Designing a nanobody against a bacterial TPR repeat protein

The target is a tetratricopeptide repeat (TPR) protein from an uncultured bacterium, and the binder is a 122-residue nanobody. Every structure and every change in binding described here comes from computation, and none is confirmed by measurement.

Target sequence: MKMTINLRKVLFFLLTLCLIGSAYAQDTALKEAEVAYTKEDYAKAIELYEGILKSNGESAAVYYNLGNTYYKAGKIAPAILNYERCLLLDPGDSDARFNLQMARQKTRAGW

Starting design: QVQLQESGGGLVQAGGSLRLSCAVSGSTVSDYFMGWYRQAPGKQREFVASISIGGSTNYRDSVKGRFTISRDNAKNTVYLQMNSLKPEDTAVYYCNAEQLSLSSGSPGRDYWGQGTQVTVSS

Here is the predicted structure of the unmutated complex.
Amino acid sequence: MKMTINLRKVLFFLLTLCLIGSAYAQDTALKEAEVAYTKEDYAKAIELYEGILKSNGESAAVYYNLGNTYYKAGKIAPAILNYERCLLLDPGDSDARFNLQMARQKTRAGW
Amino acid sequence: QVQLQESGGGLVQAGGSLRLSCAVSGSTVSDYFMGWYRQAPGKQREFVASISIGGSTNYRDSVKGRFTISRDNAKNTVYLQMNSLKPEDTAVYYCNAEQLSLSSGSPGRDYWGQGTQVTVSS
């Protein structure tokens, strides 16, 4: 009996499982980052958000959340950077634009 | 509509103390990142102290150890206790309430009071 295992179908199935696993891991990391932010554990939230960018590529939503996290941590320069990166990807984000202006005001006020 | 009203300013001799109050109306103070800023004539407005929604505080280096920010949720009020006052603390002090949204489309909030004068004489 000739073994005619369809390697393309096996590879497709394994790739599908990897994609499902990756999506699940990203959703878990996003939820963990939001929990850390709510608990004011900004170092953990930053680590988680930056890990998502590294693993899954750029995201306007993650840059926005990371900007908010740096802002709340009192790290105004990184906050500005992440808001600007958000606006490069999503120029119409009025929340990011407003928060960026607030961050720039804090820089001028000597935060 | 949200309004911030500062009070408690005045004339005080160097080394003295004052307590500023910021009464919030139209919203709940614990929903905001609250801050005190000050502006002397001819100078840029500068940060003095902040208190986060969770109660974490931050201070300008020159006031650390002398000033204390606090929040009384029952009175919907933020305070700035100012001890060991110096002539360089002379300024108009402003209360600020700000709100960021992490994941919603809610617009940000940036409210300011009218200010209260603090004058420290030598």

Residues are numbered sequentially along each chain, without an antibody numbering scheme. The starting design engages the target through its three binding loops, the CDRs, and its framework. In CDR3, Leu100 rests against the target's Asn68, Tyr71, Lys72, Asn99 and Met102, while Glu98 hydrogen-bonds to target Tyr71 and forms a salt bridge with target Lys106. Binder residues 101 to 103 extend the contact toward the target's Tyr64 and Glu34. In CDR2, Ser52 and the backbone of Gly54 hydrogen-bond to target Glu40. The binder's Phe33, Tyr37, Phe47 and Ser50 gather around target Trp111.

Each variant carries one or two replacements in the binder and is compared with the template, meaning the best design so far.

1. For the variant that changes glycine 54 to aspartate, the interface is predicted to bind no differently. The glycine's backbone hydrogen bond to target Glu40 gives way to a carboxylate near another carboxylate, and binder Ser52 loses its bond to Glu40 too. Like charges repel, so the even outcome is not obvious from the contacts; perhaps this loop of the target leaves room to adjust. The starting design remains the template.

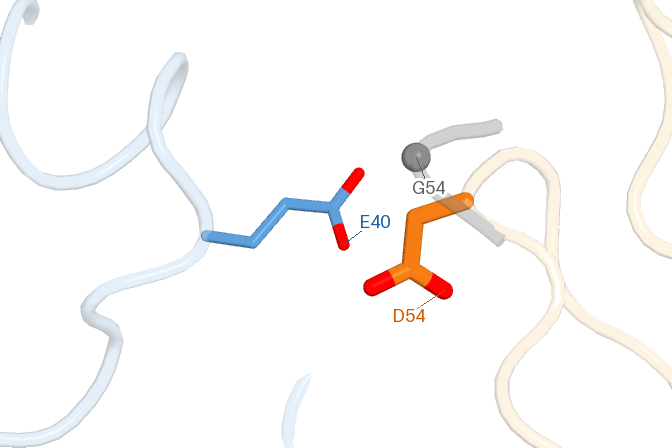
Glycine 54 to aspartate beside target Glu40, with the old side chain in gray, the new one in orange and the target's residues in blue. Each close-up shows one of several predicted models, with close polar atoms joined by dashes; the text counts only contacts that most of the models share.

2. Here is how glycine 108 to arginine with aspartate 110 to proline fares: predicted binding is far worse. In the template, Gly108 only grazes target Asp95 and Phe98, and Asp110 lies against target Phe98 and Met102. The variant has no reliable modelled pose. Losing a flexible glycine and gaining a rigid proline could each distort CDR3, but their effects cannot be separated. Neither is kept.

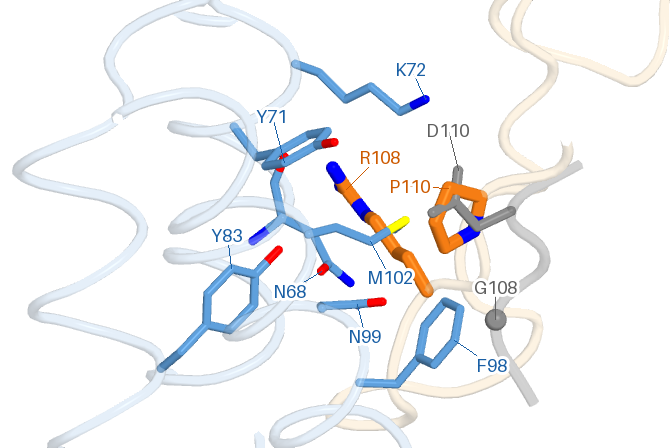
Glycine 108 to arginine and aspartate 110 to proline, laid onto the template's pose near target Phe98, Asn99 and Met102.

3. Owing to the replacement of glycine 54 to arginine, the complex is predicted to strengthen. Where glycine offers only a backbone bond, arginine lies along target Glu40 and forms a salt bridge with it. Binder Ser52 lets go of Glu40, and Ser101 trades its backbone bond to target Asn68 for contacts with target Asp95 and Phe98. Pairing opposite charges plausibly helps, as may the resettling of CDR3. This variant becomes the template.

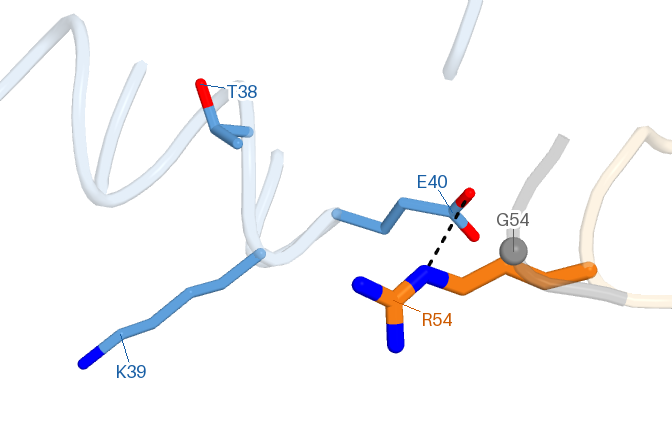
Glycine 54 to arginine, with target Thr38, Lys39 and Glu40.

4. The variant with glycine 108 to serine and aspartate 110 to phenylalanine is expected to bind less tightly than the template. Ser108 gains hydrogen bonds to target Tyr64 and Asn99, and Phe110 touches target Phe98 as well as Met102. However, binder Arg54 loses its salt bridge, and Leu100 comes away from target Asn99 and Met102. The local gains seem to be paid for elsewhere, and the template stays.

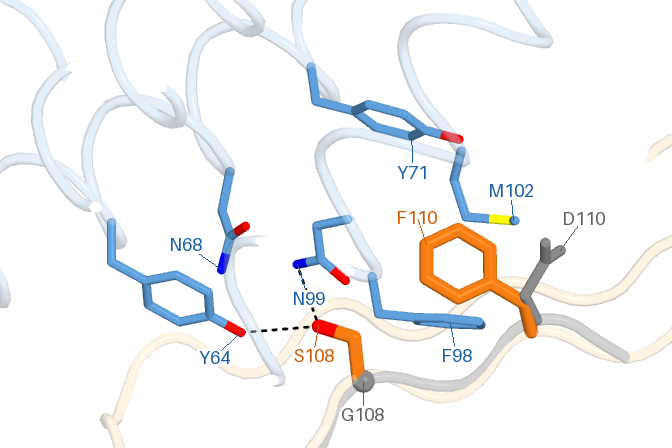
Glycine 108 to serine and aspartate 110 to phenylalanine near target Tyr64, Phe98, Asn99 and Met102, with the template laid onto the new pose.

5. With serine 101 to proline, the modelled interface binds about as well as before. Serine hydrogen-bonds to target Asp95 and, through its backbone, to target Tyr64 and Asn99. Proline has only a backbone bond to target Asn68. The binder's Arg54 salt bridge goes, but its Ser52 and Ile53 bond to target Glu40, and its Leu100 backbone bonds to target Tyr37. These exchanges may roughly cancel, and the proline is not adopted.

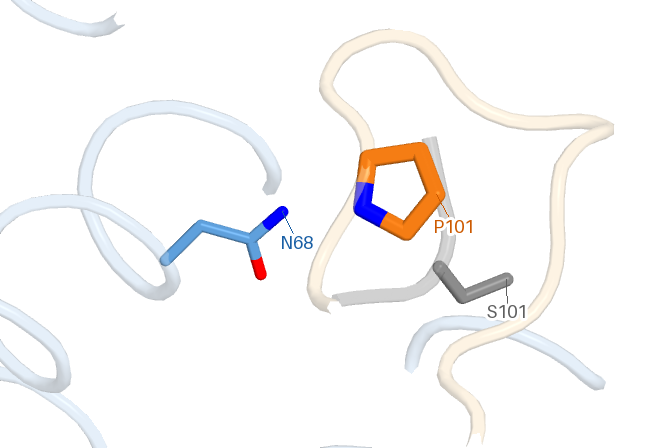
Serine 101 to proline beside target Asn68, with the template laid onto the new pose.

6. Take arginine 54 to leucine together with serine 101 to valine: the prediction is weaker binding. Leucine touches target Lys39 and Glu40 and makes a backbone bond to the latter, but cannot form a salt bridge. Valine makes backbone bonds to target Tyr64 and Asn68, yet has no hydroxyl for target Asp95. Both replacements put hydrocarbon where a polar group had an acidic partner, so either could be responsible. The template is unchanged.

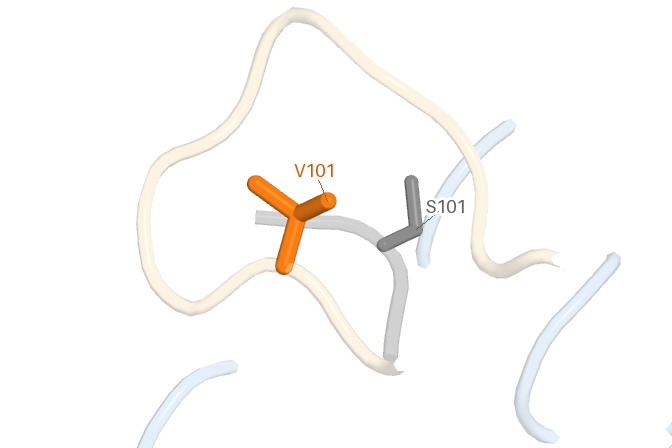
Serine 101 to valine, with the template laid onto the new pose and no target residue near enough to be drawn.

7. On changing serine 101 to arginine, the computed complex weakens greatly. The serine sits against target Asp95 and Phe98, whereas the arginine variant cannot be placed with confidence. A positive charge might seem a natural partner for Asp95, but the long side chain probably does not fit where the backbone runs so close to the target. Serine stays.

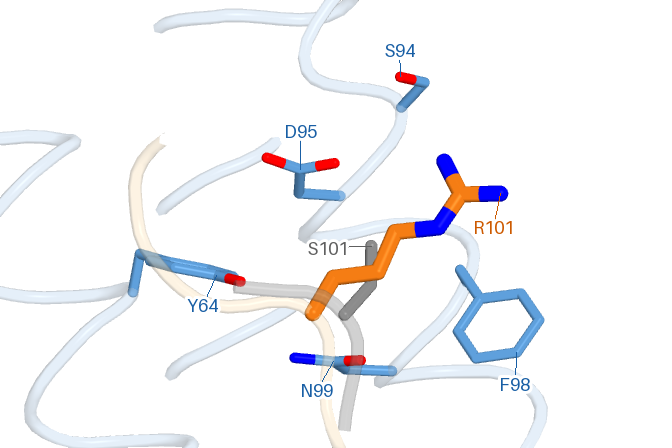
Serine 101 to arginine among target Tyr64, Asp95, Phe98 and Asn99.

8. Combining leucine 100 to asparagine with leucine 102 to arginine gives a variant predicted to bind less tightly than the template. Arg102 turns a marginal position into one that lies on target Tyr64 and forms salt bridges with target Asp93 and Asp95. Asn100, however, holds no stable contact, and the binder adopts a different pose. The new charge pairs apparently cannot make up for leucine's broad contact around target Tyr71. Both replacements are dropped.

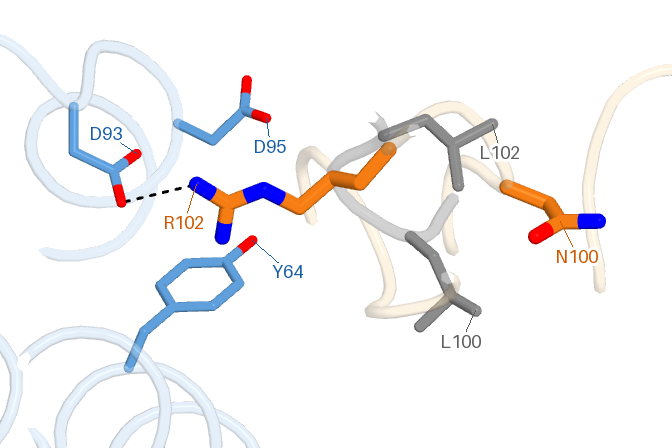
Leucine 100 to asparagine and leucine 102 to arginine, with target Tyr64, Asp93 and Asp95 and the template laid onto the new pose.

9. For arginine 54 to asparagine with serine 101 to glutamine, predicted binding is much worse. Asn54 swaps the salt bridge for hydrogen bonds to target Glu40, Gln101 reproduces the serine's contacts, and binder Ser103 loses its backbone bond to target Tyr64. Such modest changes do not explain so large a drop. The template stands.

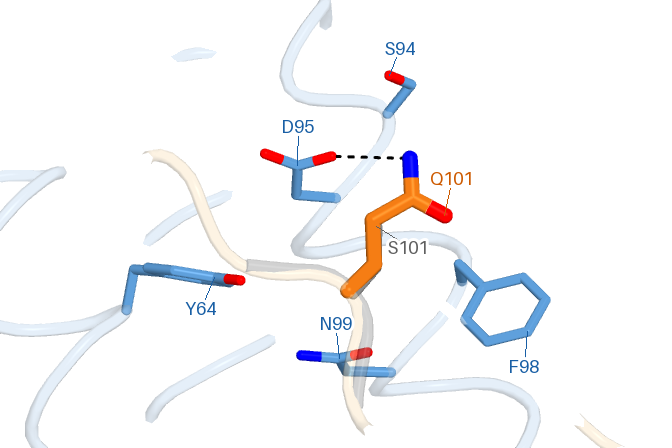
Serine 101 to glutamine among target Tyr64, Asp95, Phe98 and Asn99.

10. Now consider phenylalanine 33 to leucine with arginine 54 to glutamine: the variant is predicted to bind better. Leu33, in CDR1, gives up the ring's contact with target Trp111 and only brushes target Lys106. Gln54 still lies against target Glu40, with a hydrogen bond in place of the salt bridge. The contacts offer no clear reason for the gain, and neither replacement can be credited alone, but the salt bridge appears dispensable here. Both pass into the new template.

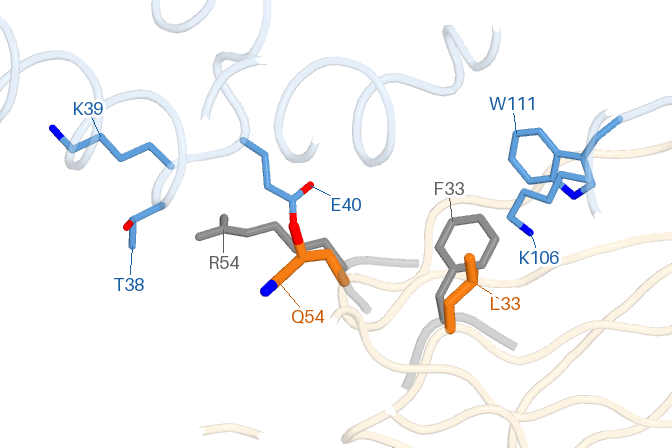
Phenylalanine 33 to leucine and arginine 54 to glutamine, with target Glu40, Lys106 and Trp111.

11. As a result of changing glycine 108 to alanine, the modelled complex weakens sharply. The added methyl turns a glancing touch on target Phe98 into real packing. Meanwhile, binder Gln54 and Ser101 lose their hydrogen bonds to target Glu40 and Asp95, and Leu100 leaves target Asn99. CDR3 may need the backbone freedom or small size of glycine, which would also fit variants 2 and 4. Glycine is retained.

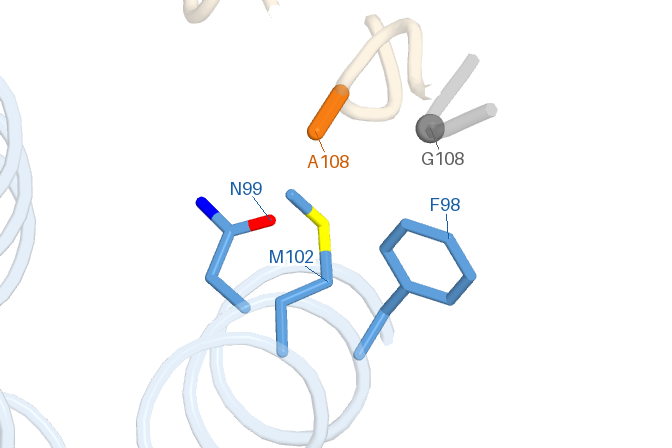
Glycine 108 to alanine near target Phe98, Asn99 and Met102.

12. The variant carrying glutamine 54 to arginine and serine 103 to tyrosine is expected to bind more tightly than the template. Arg54 restores the salt bridge to target Glu40. Tyr103 keeps the serine's backbone bond to target Tyr64, packs against the target's Ala61, Tyr64, Asp93 and Asp95, and hydrogen-bonds to Asp93. Binder Asp110 also gains a bond to target Gln105. A ring tipped with a hydroxyl seems well suited to this partly aromatic, partly acidic patch, though the gain belongs to the pair. This is the new template.

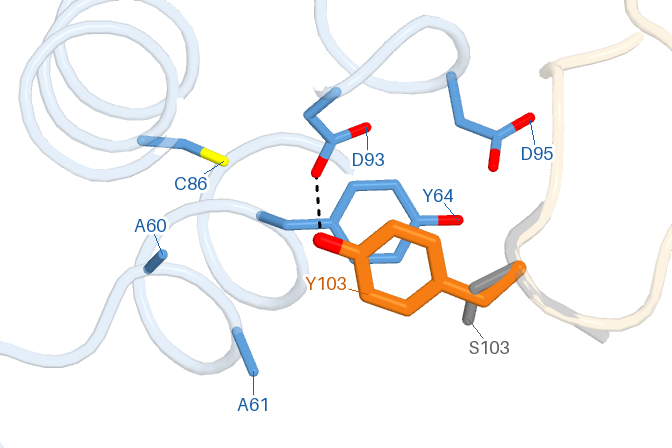
Serine 103 to tyrosine among target Ala61, Tyr64, Asp93 and Asp95.

13. For leucine 100 to aspartate with tyrosine 103 to histidine, the interface is predicted to bind far worse. Both original residues make broad contacts, around target Tyr71 and Tyr64 respectively, and no dependable pose emerges without them. Burying a charge in leucine's place is likely costly, and histidine may be too short to reach target Asp93. Neither is carried forward.

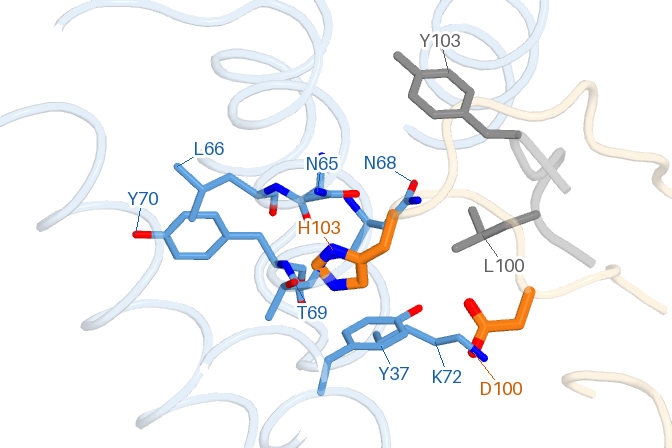
Leucine 100 to aspartate and tyrosine 103 to histidine, laid onto the template's pose, with target Tyr37, Asn65, Asn68 and Lys72.

14. Here is the result for serine 101 to glycine with tyrosine 103 to aspartate: much weaker predicted binding. Gly101 bonds through its backbone to target Tyr64 and Asn68 but no longer meets target Asp95 or Phe98. Asp103 abandons the tyrosine's patch and scarcely reaches target Asn65, perhaps repelled by the target's two aspartates. Binder Asp110 also loses its bond to target Gln105. The template is kept.

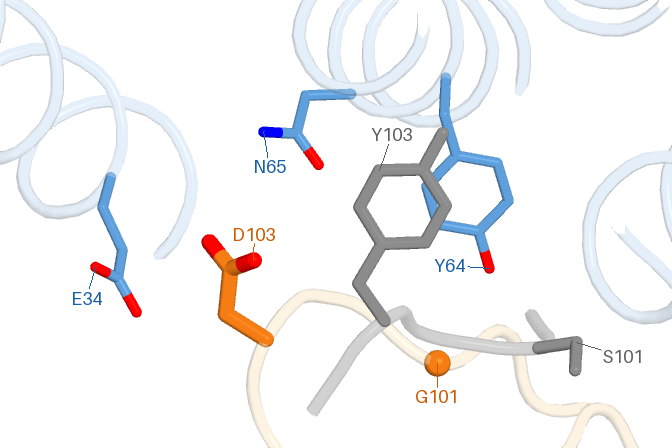
Serine 101 to glycine and tyrosine 103 to aspartate, with target Glu34, Tyr64 and Asn65 and the template laid onto the new pose.

15. With glutamine 99 to isoleucine and leucine 100 to tryptophan, the complex is predicted to weaken severely. In the template, Gln99 merely skims target Phe98 and Met102, while Leu100 nestles among target Asn68, Tyr71, Lys72 and Asn99. The variant yields no trustworthy pose. Tryptophan may be too bulky for that space, although isoleucine could also disturb the loop. Both are discarded.

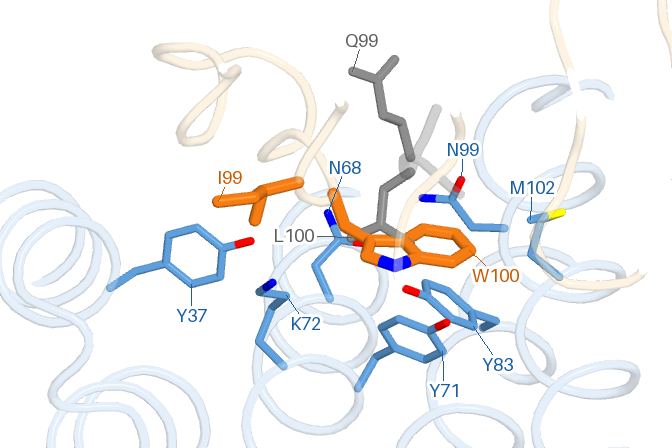
Glutamine 99 to isoleucine and leucine 100 to tryptophan near target Asn68, Tyr71, Lys72, Asn99 and Met102.

16. The tyrosine 103 to threonine variant is computed to bind far less tightly than the template. Threonine preserves the backbone bond to target Tyr64 but loses all the ring's packing and the hydrogen bond to target Asp93. This single replacement isolates the tyrosine's contribution and suggests that a hydroxyl is not enough without the ring's reach and surface. Tyrosine stays.

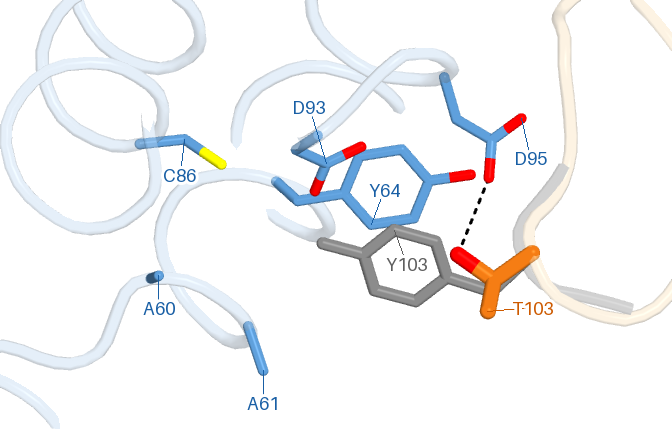
Tyrosine 103 to threonine among target Ala61, Tyr64, Asp93 and Asp95.

The best design overall is variant 12, which carries phenylalanine 33 to leucine, glycine 54 to arginine and serine 103 to tyrosine. It has a confidently modelled interface and is predicted to bind far better than the starting design.

Final design: QVQLQESGGGLVQAGGSLRLSCAVSGSTVSDYLMGWYRQAPGKQREFVASISIRGSTNYRDSVKGRFTISRDNAKNTVYLQMNSLKPEDTAVYYCNAEQLSLYSGSPGRDYWGQGTQVTVSS

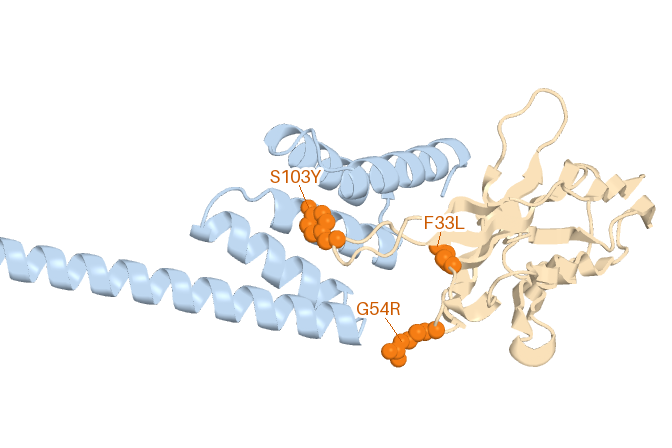
The whole final complex, with the target in pale blue, the binder in pale orange and the side chains that differ from the start as orange spheres.

What does this target want from a binder? The predictions favor a CDR3 that fits closely against its helices. They favor tyrosine at binder position 103, spanning target Tyr64 and Asp93, and a medium-sized hydrophobic leucine at 100, although that position is only ever changed alongside another. Serine suits 101, beside target Asp95, with proline tolerated, and glycine suits 108. At 54, a long side chain that donates hydrogen bonds to target Glu40, arginine or glutamine, appears in every improvement. Position 33 does not seem to need a ring. Binder Glu98 against target Tyr71 and Lys106, and the framework against target Ala109 and Trp111, persist in the final model but are never varied.

The predictions argue against arginine at 101, even a methyl at 108, and a short side chain in place of Tyr103. With less certainty, they also disfavor polar or very bulky residues at 100. A new contact is favored only when the rest of the interface can accommodate it.